# A helical minibinder against Cas2: review of the interface

Target, the CRISPR-associated endoribonuclease Cas2 from Bacillota: MHTLVIYDIPSTKIRGKIAEACMDYGLDRIQWSAFLGDINHNRREELEARLRKVLGRRAGTIQLFPVCEKDLSLRIIIEVRKEDEKKDDGDEPKKRQRRKRKQEAKG

Starting design, a minibinder of 78 residues: GPEEEAMNSPEAREARRQLMRALGRFYDGLVARARRTGDAASQRRLFLEVALEQIALFRETEFDPERTDRLFDELLAQ

Backbone model:
Amino acid sequence: MHTLVIYDIPSTKIRGKIAEACMDYGLDRIQWSAFLGDINHNRREELEARLRKVLGRRAGTIQLFPVCEKDLSLRIIIEVRKEDEKKDDGDEPKKRQRRKRKQEAKG
Amino acid sequence: GPEEEAMNSPEAREARRQLMRALGRFYDGLVARARRTGDAASQRRLFLEVALEQIALFRETEFDPERTDRLFDELLAQ
Repeated sequence: MHTLVIYDIPSTKIRGKIAEACMDYGLDRIQWSAFLGDINHNRREELEARLRKVLGRRAGTIQLFPVCEKDLSLRIIIEVRKEDEKKDDGDEPKKRQRRKRKQEAKG
Repeated sequence: GPEEEAMNSPEAREARRQLMRALGRFYDGLVARARRTGDAASQRRLFLEVALEQIALFRETEFDPERTDRLFDELLAQ
């Protein structure tokens, strides 16, 4: 089952994290902001959740197109509009050495 | 870097946004046709062949959203 991911995200840092997430799930880059790969339904849902978390409150749009062998599913849109961006809180308190809990950042 | 700046220029971002919009319309039309006709296999194949070709050919300076929309509209009219 193929899944296409294509995105438009202004932040270079966030784009890097989106690309990393796609590659971690076995997708291959096919264009600057487009990935394609064969992943099962559960993996696709996990990837979707990770992409939502990575984008957080930063401006951007991500679309996932599930291209199943037997059917097409509804496409998935993850979007934060520019006017809704929470950039001042985009850098939540940095993680401490212990990463298991959300604590104030060092630094 | 220069490649990241080119990919994030106002022109590149506008073109990418237009491509994403066109792909969304095309995909949604194919889903609707698959459900109406019961022939999801044909619509899946059409998406993989045509939409992926448009993505592979996409370049900010070569992307013509009106031409892409017309192609998609023609294929949806079949």

The site on Cas2 centred on a largely hydrophobic strand surface formed by Leu4, Ile6, Phe65 and Val67. To one side lay the target's Asp8, Arg15 and Trp32. To the other ran a loop from Cys68 to Arg75, offering charged side chains, the nonpolar Leu72 and backbone groups available for hydrogen bonding.

The starting binder approached the target's Trp32 and Arg15 with helix 1, and laid helices 2 and 3 across the strands and the loop. All structures and binding outcomes described here were computed, not measured. Each variant was built on the incumbent, the best design at that point, and compared with it.

## The Glu69 edge and the Trp32 flank

Variant 1 carried R44A and was predicted to bind Cas2 far less readily than the starting design. Arg44, on binder helix 3, had rested against the target's Val67, Cys68, Glu69 and Leu72 and hydrogen-bonded to the backbone of Cys68. With alanine there, no reliable bound structure emerged. The long side chain may have helped seat this particular design against the loop, although there were no new contacts to check that against. The starting design remained the incumbent.

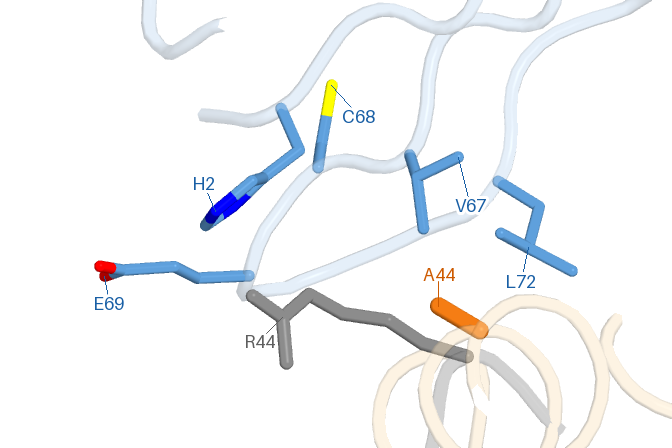
R44A overlaid on the earlier design's pose, with the old side chain in gray, the new one in orange, and target residues including Val67, Cys68, Glu69 and Leu72 in blue. The close-ups each come from a single predicted structure, whose polar contacts are dashed; the text goes by what most predictions agree on, which may be fewer bonds.

For variant 2, N8F+Q18E+R59E+E60R, predicted affinity rose. On binder helix 1, Asn8 had touched the target's Arg15, whereas Phe8 reached Trp32 as well. On helix 3, Glu59 settled against the target's Gln31, where Arg59 had only grazed Trp32. Binder positions 18 and 60 made no lasting contact before or after.

Elsewhere, the binder's Leu19 gained contact with the target's Ile6, while its Ile55 lost contact with target Ile30 and a backbone hydrogen bond to Gln31. No single substitution could be credited, and all four were carried forward in the new incumbent.

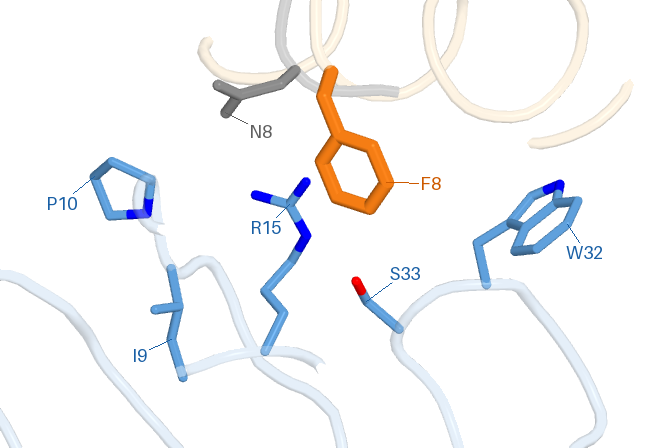
N8F beside target residues Pro10, Arg15, Trp32 and Ser33.

## The central strands and the adjoining loop

Judged against this incumbent, variant 3, L19I, had a looser modelled hold on the target. Leu19 on binder helix 2 had leaned on the target's Ile6. Isoleucine did not sustain that contact, and the binder's Glu3 also came away from target Trp32. The two side chains are similarly hydrophobic, so shape was the likely cause: isoleucine branches next to the backbone, while leucine carries its bulk farther out. Leu19 stayed.

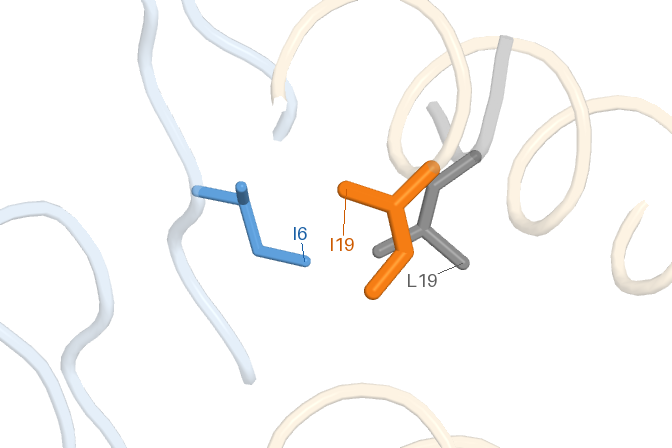
L19I beside the target's Ile6.

Variant 4 combined R17K+G24I+R44K+F47Y and was predicted to bind far less readily. In the incumbent, binder Arg17 had formed a salt bridge with target Asp8, and the backbone of binder Gly24 had hydrogen-bonded to target Arg75. The binder's Arg44 had lain along the Glu69 loop, and its Phe47 had covered the target's Leu4, Phe65 and Val67.

The variant could not be placed on the target with confidence and was dropped. Added bulk at position 24 or a hydroxyl in the nonpolar patch at 47 could have been responsible, but neither was separated from the lysine substitutions.

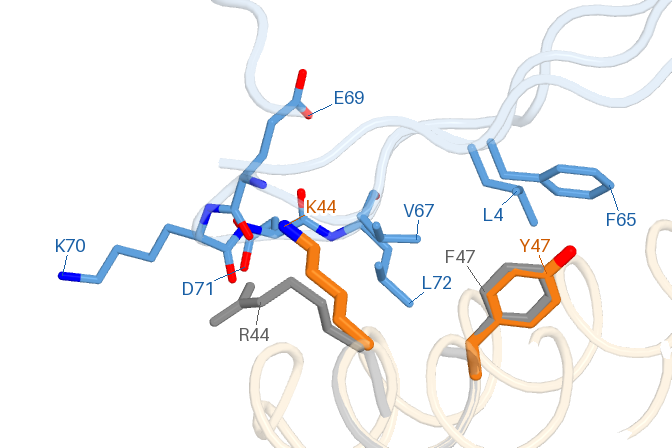
R44K and F47Y overlaid on the earlier design's pose, near target residues Leu4, Phe65, Val67, Glu69 and Leu72.

With G24A alone, in variant 5, computed affinity fell. The backbone hydrogen bond from this helix 2 position to the target's Arg75 gave way to simple packing, and binder Glu3 lost touch with target Trp32. Alanine usually stabilizes a helix better than glycine, but here even a methyl group may have obstructed the arginine's approach to the backbone. Gly24 was kept.

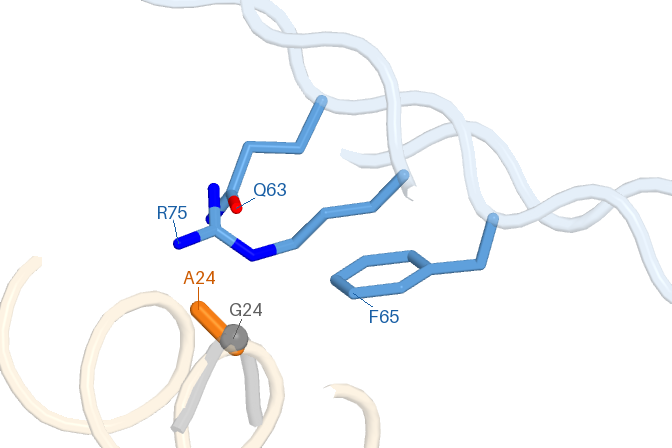
G24A with the target's Gln63, Phe65 and Arg75.

Against the incumbent, the modelled hold of variant 6, Y27Q, was far looser. Tyr27 on binder helix 2 had nestled among the target's Phe65, Pro66 and Leu72 through Arg75, hydrogen-bonding to the backbone of Pro66 and Ser73. Glutamine yielded no dependable complex and was not retained. Its amide can form hydrogen bonds, but it probably lacked the reach and broad ring surface needed to occupy this pocket.

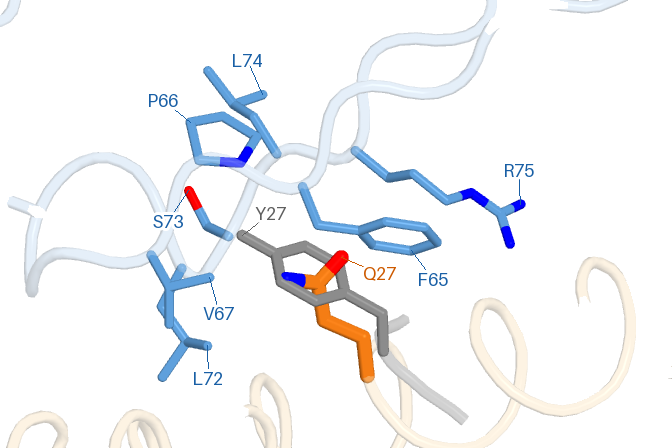
Y27Q among target residues Phe65, Pro66 and Leu72 through Arg75.

Variant 7 introduced R44A into the current incumbent, and the binder was predicted to bind more readily. Ala44 kept only a contact with the target's Glu69, giving up arginine's wider packing and its hydrogen bond to that residue's backbone. Its neighbours on helix 3 took over: Ala41 packed against Glu69 and made a backbone-to-backbone hydrogen bond with it, and Arg45 formed a salt bridge to it. The small side chain may have let helix and loop fit more closely.

The same substitution had been strongly unfavourable in the starting design, so its effect appeared to depend on the substitutions from variant 2, for reasons the contacts did not reveal. R44A joined those four in the new incumbent.

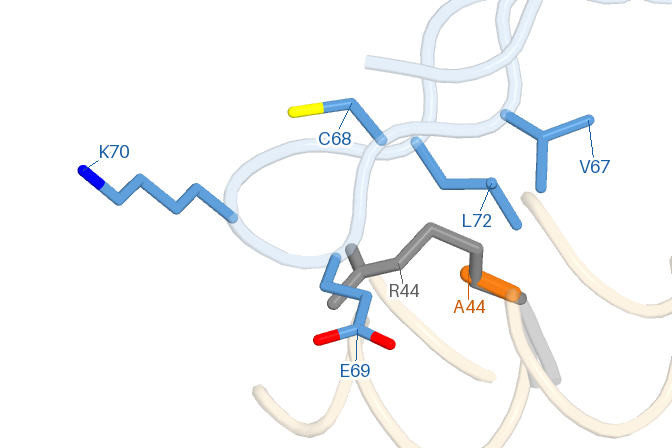
R44A beside target residues Val67 through Lys70 and Leu72.

For variant 8, L23M+Y27F+A34P+A44N, predicted affinity fell steeply. The binder shifted on the target, and its Phe27, lacking the tyrosine hydroxyl, touched only target Phe65. Binder Met23 just brushed target Ile6, and Pro34 lost alanine's faint contact with target Leu72. Binder Asn44 met target Val67, while the links from Ala41 and Arg45 to the target's Glu69 disappeared. The missing hydroxyl, a proline in helix 2 and the larger residue at 44 were all plausible causes, and none of the substitutions was kept.

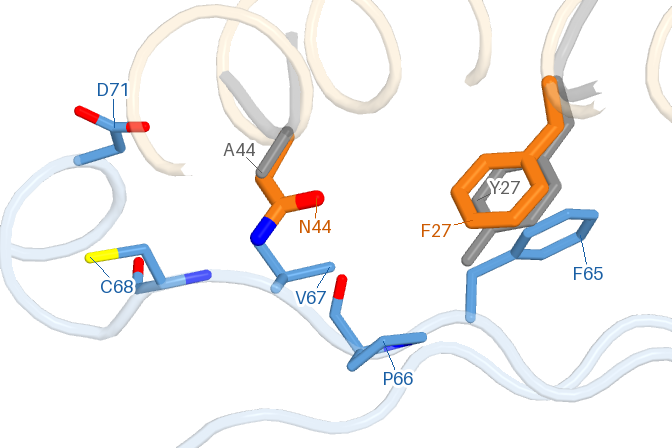
Y27F and A44N, with the old binder overlaid on the new pose, near target residues Phe65 through Cys68 and Asp71.

The modelled hold of variant 9, Y27W, was about as firm as the incumbent's. Tryptophan lay against the target's Phe65, Pro66, Val67, Leu72 and Arg75 and preserved the hydrogen bond to the Ser73 backbone. The bond to Pro66 was lost, as was packing between binder Asp28 and target Arg75. A large aromatic ring bearing a hydrogen-bond donor seemed sufficient for this pocket. With no clear gain, Tyr27 stayed.

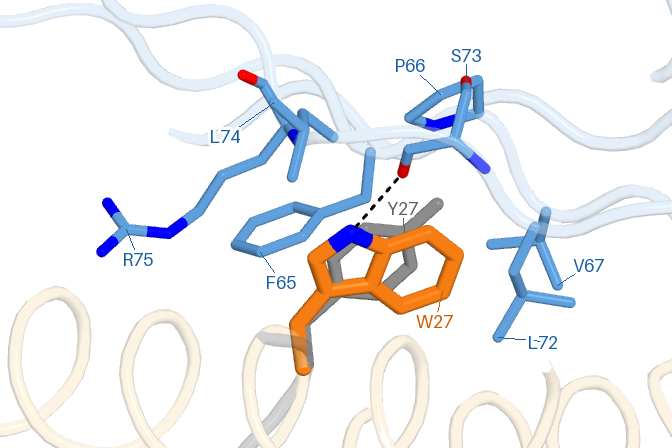
Y27W among target residues Phe65, Pro66, Val67, Leu72, Ser73 and Arg75.

## Around the target's Asp8

Variant 10 carried M20K and was expected to bind far less readily. Met20 on binder helix 2 had spanned the target's Ile6, Tyr7, Asp8, Thr61 and Gln63, with its backbone hydrogen-bonded to Gln63. The lysine variant had no trustworthy bound arrangement. Although similar in length, lysine would probably have had to bury its charge against the strands, a cost that nearby Asp8 apparently did not repay. Met20 was retained.

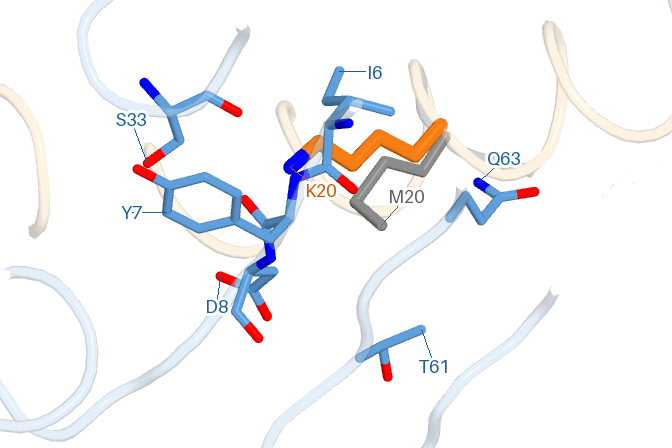
M20K overlaid on the earlier design's pose, among target residues Ile6, Tyr7, Asp8, Thr61 and Gln63.

For variant 11, R17E, computed affinity dropped sharply. The helix 2 salt bridge to the target's Asp8 was replaced by a close approach of negative charges. Binder Leu19 also left target Ile6, and binder Ala44 and Arg45 lost their respective packing and salt bridge with target Glu69. New contacts from binder Phe8 to target Tyr7 and from binder Glu59 to target Trp32 did not compensate. Repulsion probably disturbed the fit across the site, and the incumbent stood.

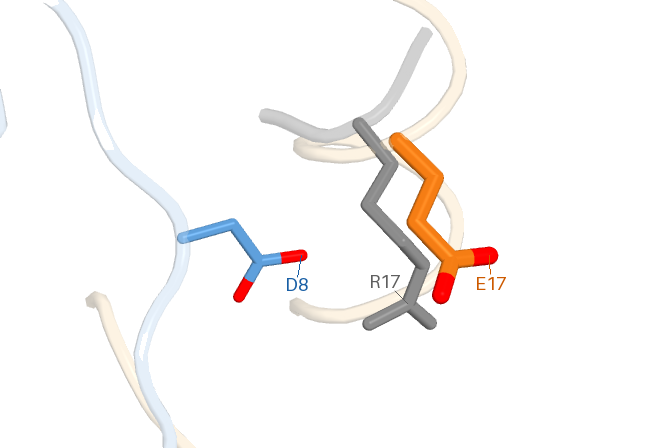
R17E next to the target's Asp8.

## The flanks and the hydrophobic centre

Judged against the incumbent, variant 12, F8D+R21T+V31T+A40R, had a far looser predicted hold. The binder's new Asp8 formed a salt bridge with target Arg15 but lacked phenylalanine's contact with Trp32. Binder Thr21 still only skimmed target Gln63, Thr31 still met target Leu72, and Arg40 lost alanine's contact with target Asp71.

Both flanks gave up other interactions: binder Arg13 left the target's Asp8 and Pro10, and binder Ala41 lost its backbone bond to target Glu69. These losses could not be traced to one substitution, and the set was discarded.

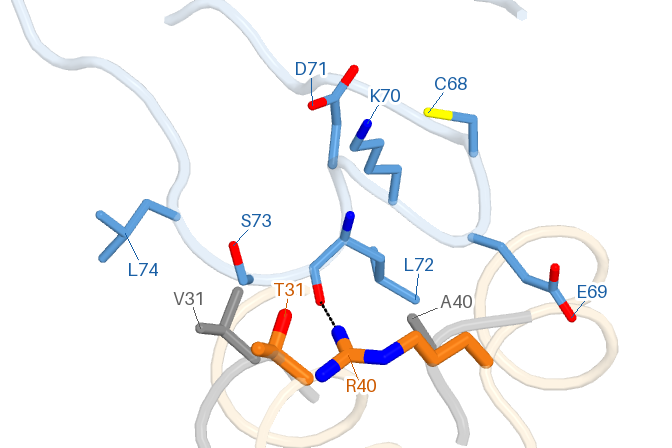
A40R and V31T along the target loop from Cys68 to Leu74.

Variant 13, E4N+R16Q+A34S+L48K, was predicted to bind much less readily. Binder Asn4 lost glutamate's contact with target Trp32, and Lys48 kept target Val67 but lost His2. Binder Ser34 remained at the fringe of target Leu72. On helix 2, Gln16 traded arginine's packing against the target's Asp8 and Ser33 for contact with Ile6 and hydrogen bonds to Gln31 and the backbone of Tyr7 and Ser33.

Across the site, binder Gly24 and Tyr27 lost their hydrogen bonds to target Arg75 and Ser73, respectively, although Tyr27 found the Leu72 backbone. The new bonds may have come at the expense of the fit at the loop, but the responsible substitution was not isolated. None was carried forward.

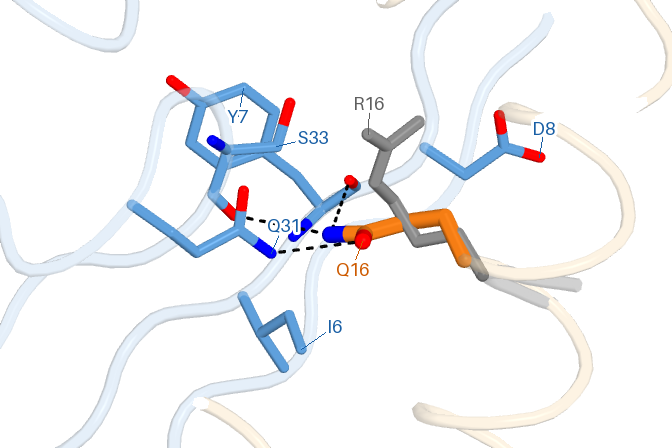
R16Q with target residues Ile6, Tyr7, Asp8, Gln31 and Ser33.

With F47L, in variant 14, modelled affinity fell far below the incumbent's. Phe47 on binder helix 3 had bridged the target's Leu4, Phe65 and Val67, whereas leucine reached only Val67. Binder Leu23 picked up target Phe65 and contacts along the loop rearranged, but the bond from binder Gly24 to target Arg75 was lost, along with some packing at the target's Trp32 and Asp8. Hydrophobicity alone seemed insufficient on a patch that suited a broad, flat ring. Phe47 stayed.

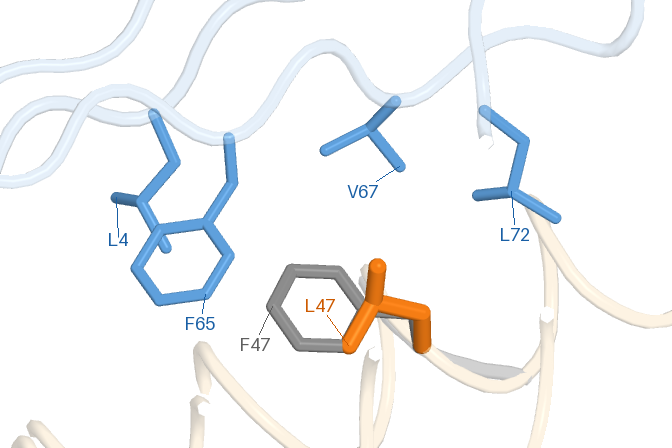
F47L facing the target's Leu4, Phe65, Val67 and Leu72.

The computed hold of variant 15, F8L+L23P+V31P+A40I, was far looser than the incumbent's. Binder Phe8 had contacted target Arg15 and Trp32, and Leu23 had lightly touched target Ile6 and Phe65. Binder Val31 and Ala40 had met target Leu72 and Asp71, respectively. No convincing complex was obtained, and the variant was dropped. Proline cannot donate the backbone hydrogen bond a helix relies on, so two in helix 2 were the likeliest cause, though they were not tested separately.

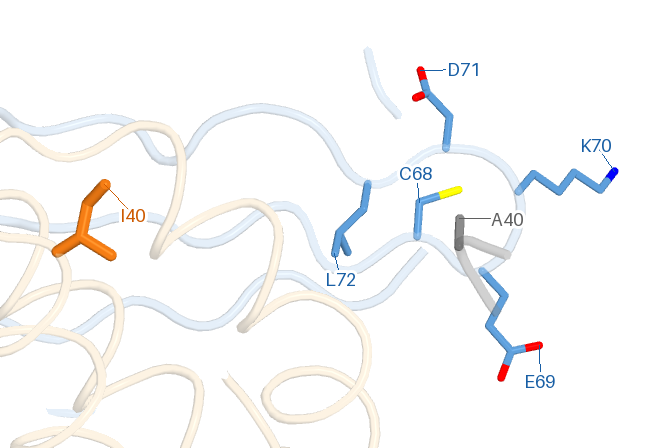
A40I overlaid on the earlier design's pose, beside target residues Cys68 through Leu72.

Variant 16, F8N, restored the starting residue on helix 1 and was predicted to bind about as readily as the incumbent. Asn8 kept contact with the target's Arg15 and gave up Trp32. The aromatic contact therefore seemed to contribute little in this background, a reason not to credit Phe8 alone for the gain in variant 2. The incumbent kept Phe8.

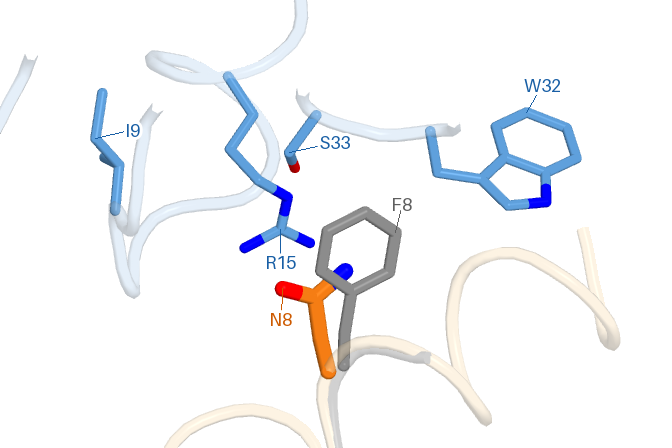
F8N near target residues Ile9, Arg15, Trp32 and Ser33.

## Helix 2 at the loop pocket and the target's Asp8

For variant 17, Y27H, predicted affinity fell by a wide margin. Histidine still touched the target's Phe65, Leu72 and Arg75 but made none of tyrosine's hydrogen bonds to the backbone. The binder's Leu19, Asp28 and Ala40 also lost packing against target Ile6, Arg75 and Asp71, respectively. The smaller ring was probably too short to fill the pocket and reach its backbone groups, and it was not adopted.

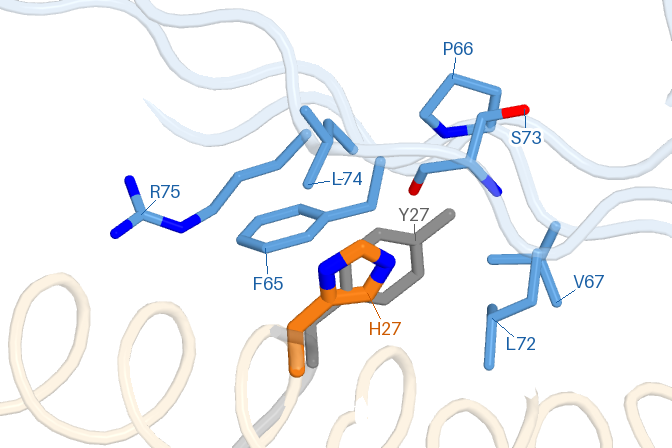
Y27H among target residues Phe65, Pro66, Leu72, Ser73 and Arg75.

Judged against the incumbent, the modelled hold of variant 18, R17M, was neither clearly firmer nor looser. Methionine stayed against the target's Asp8 without a salt bridge. Read alongside R17E, this suggested that binder position 17 did not need a positive charge: a long neutral side chain served, whereas a negative one was costly. Arg17 remained.

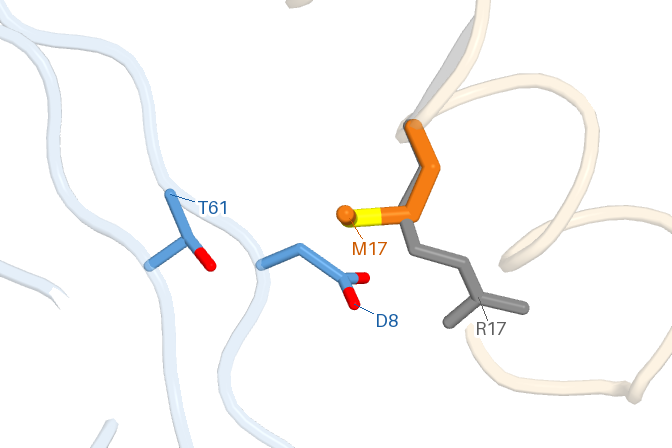
R17M beside the target's Asp8 and Thr61.

Variant 19 carried Y27K and was predicted to bind far less readily. Lysine touched the target's Phe65 and Leu72 and hydrogen-bonded to the backbone of Leu72 and Leu74 instead of Pro66 and Ser73. Some peripheral contacts appeared, but binder Leu19 left target Ile6, and binder Met20 lost its contact with target Asp8 and its backbone bond to Gln63. A flexible donor apparently could not replace a large ring, and Tyr27 was kept.

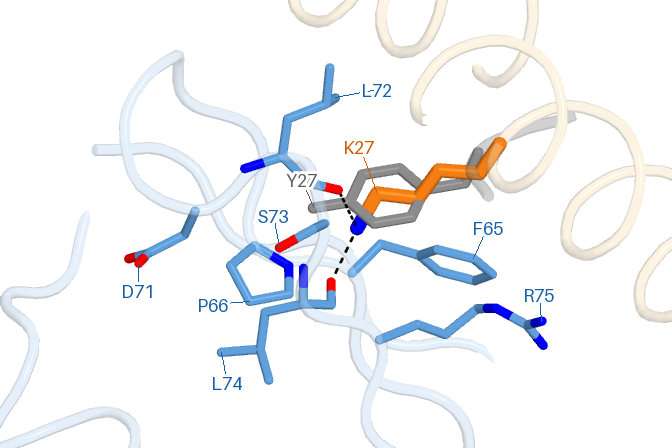
Y27K among target residues Phe65, Pro66 and Asp71 through Arg75.

## The whole interface

The best design overall was variant 7, which differed from the start by N8F+Q18E+R44A+R59E+E60R. Its predicted binding was far better than the starting design's, and its interface was modelled with confidence.

Final sequence: GPEEEAMFSPEAREARRELMRALGRFYDGLVARARRTGDAASQARLFLEVALEQIALFERTEFDPERTDRLFDELLAQ

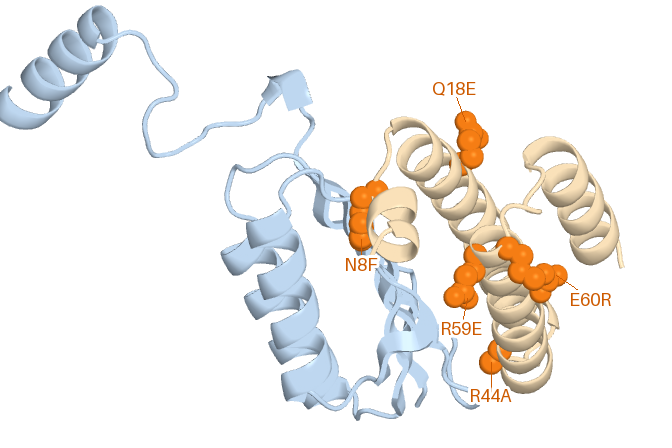
The final complex, with Cas2 in pale blue, the binder in pale orange and the side chains that differ from the start as orange spheres.

The predictions favored an interface carried by binder positions 20, 27 and 47. Position 27 needed a large aromatic side chain able to hydrogen-bond to the target's loop backbone: tyrosine and tryptophan served, while glutamine, histidine and lysine did not. Position 47 was best served by phenylalanine across the target's Leu4, Phe65 and Val67, and position 20 by uncharged methionine against the strands.

Around that core, the predictions preferred leucine to isoleucine at binder position 19 and glycine to alanine at 24. Position 17 accepted arginine or methionine, and position 8 phenylalanine or asparagine. Alanine at 44, with binder Ala41 and Arg45 engaging the target's Glu69, was favored only once N8F+Q18E+R59E+E60R was present.

The modelled results argued against a negative charge at binder position 17 beside the target's Asp8, lysine at 20, smaller side chains at 27 or 47 and, less directly, prolines in helix 2. Extra contacts brought no predicted gain when the hydrogen bonds of the binder's Met20, Gly24 or Tyr27 were lost in the exchange.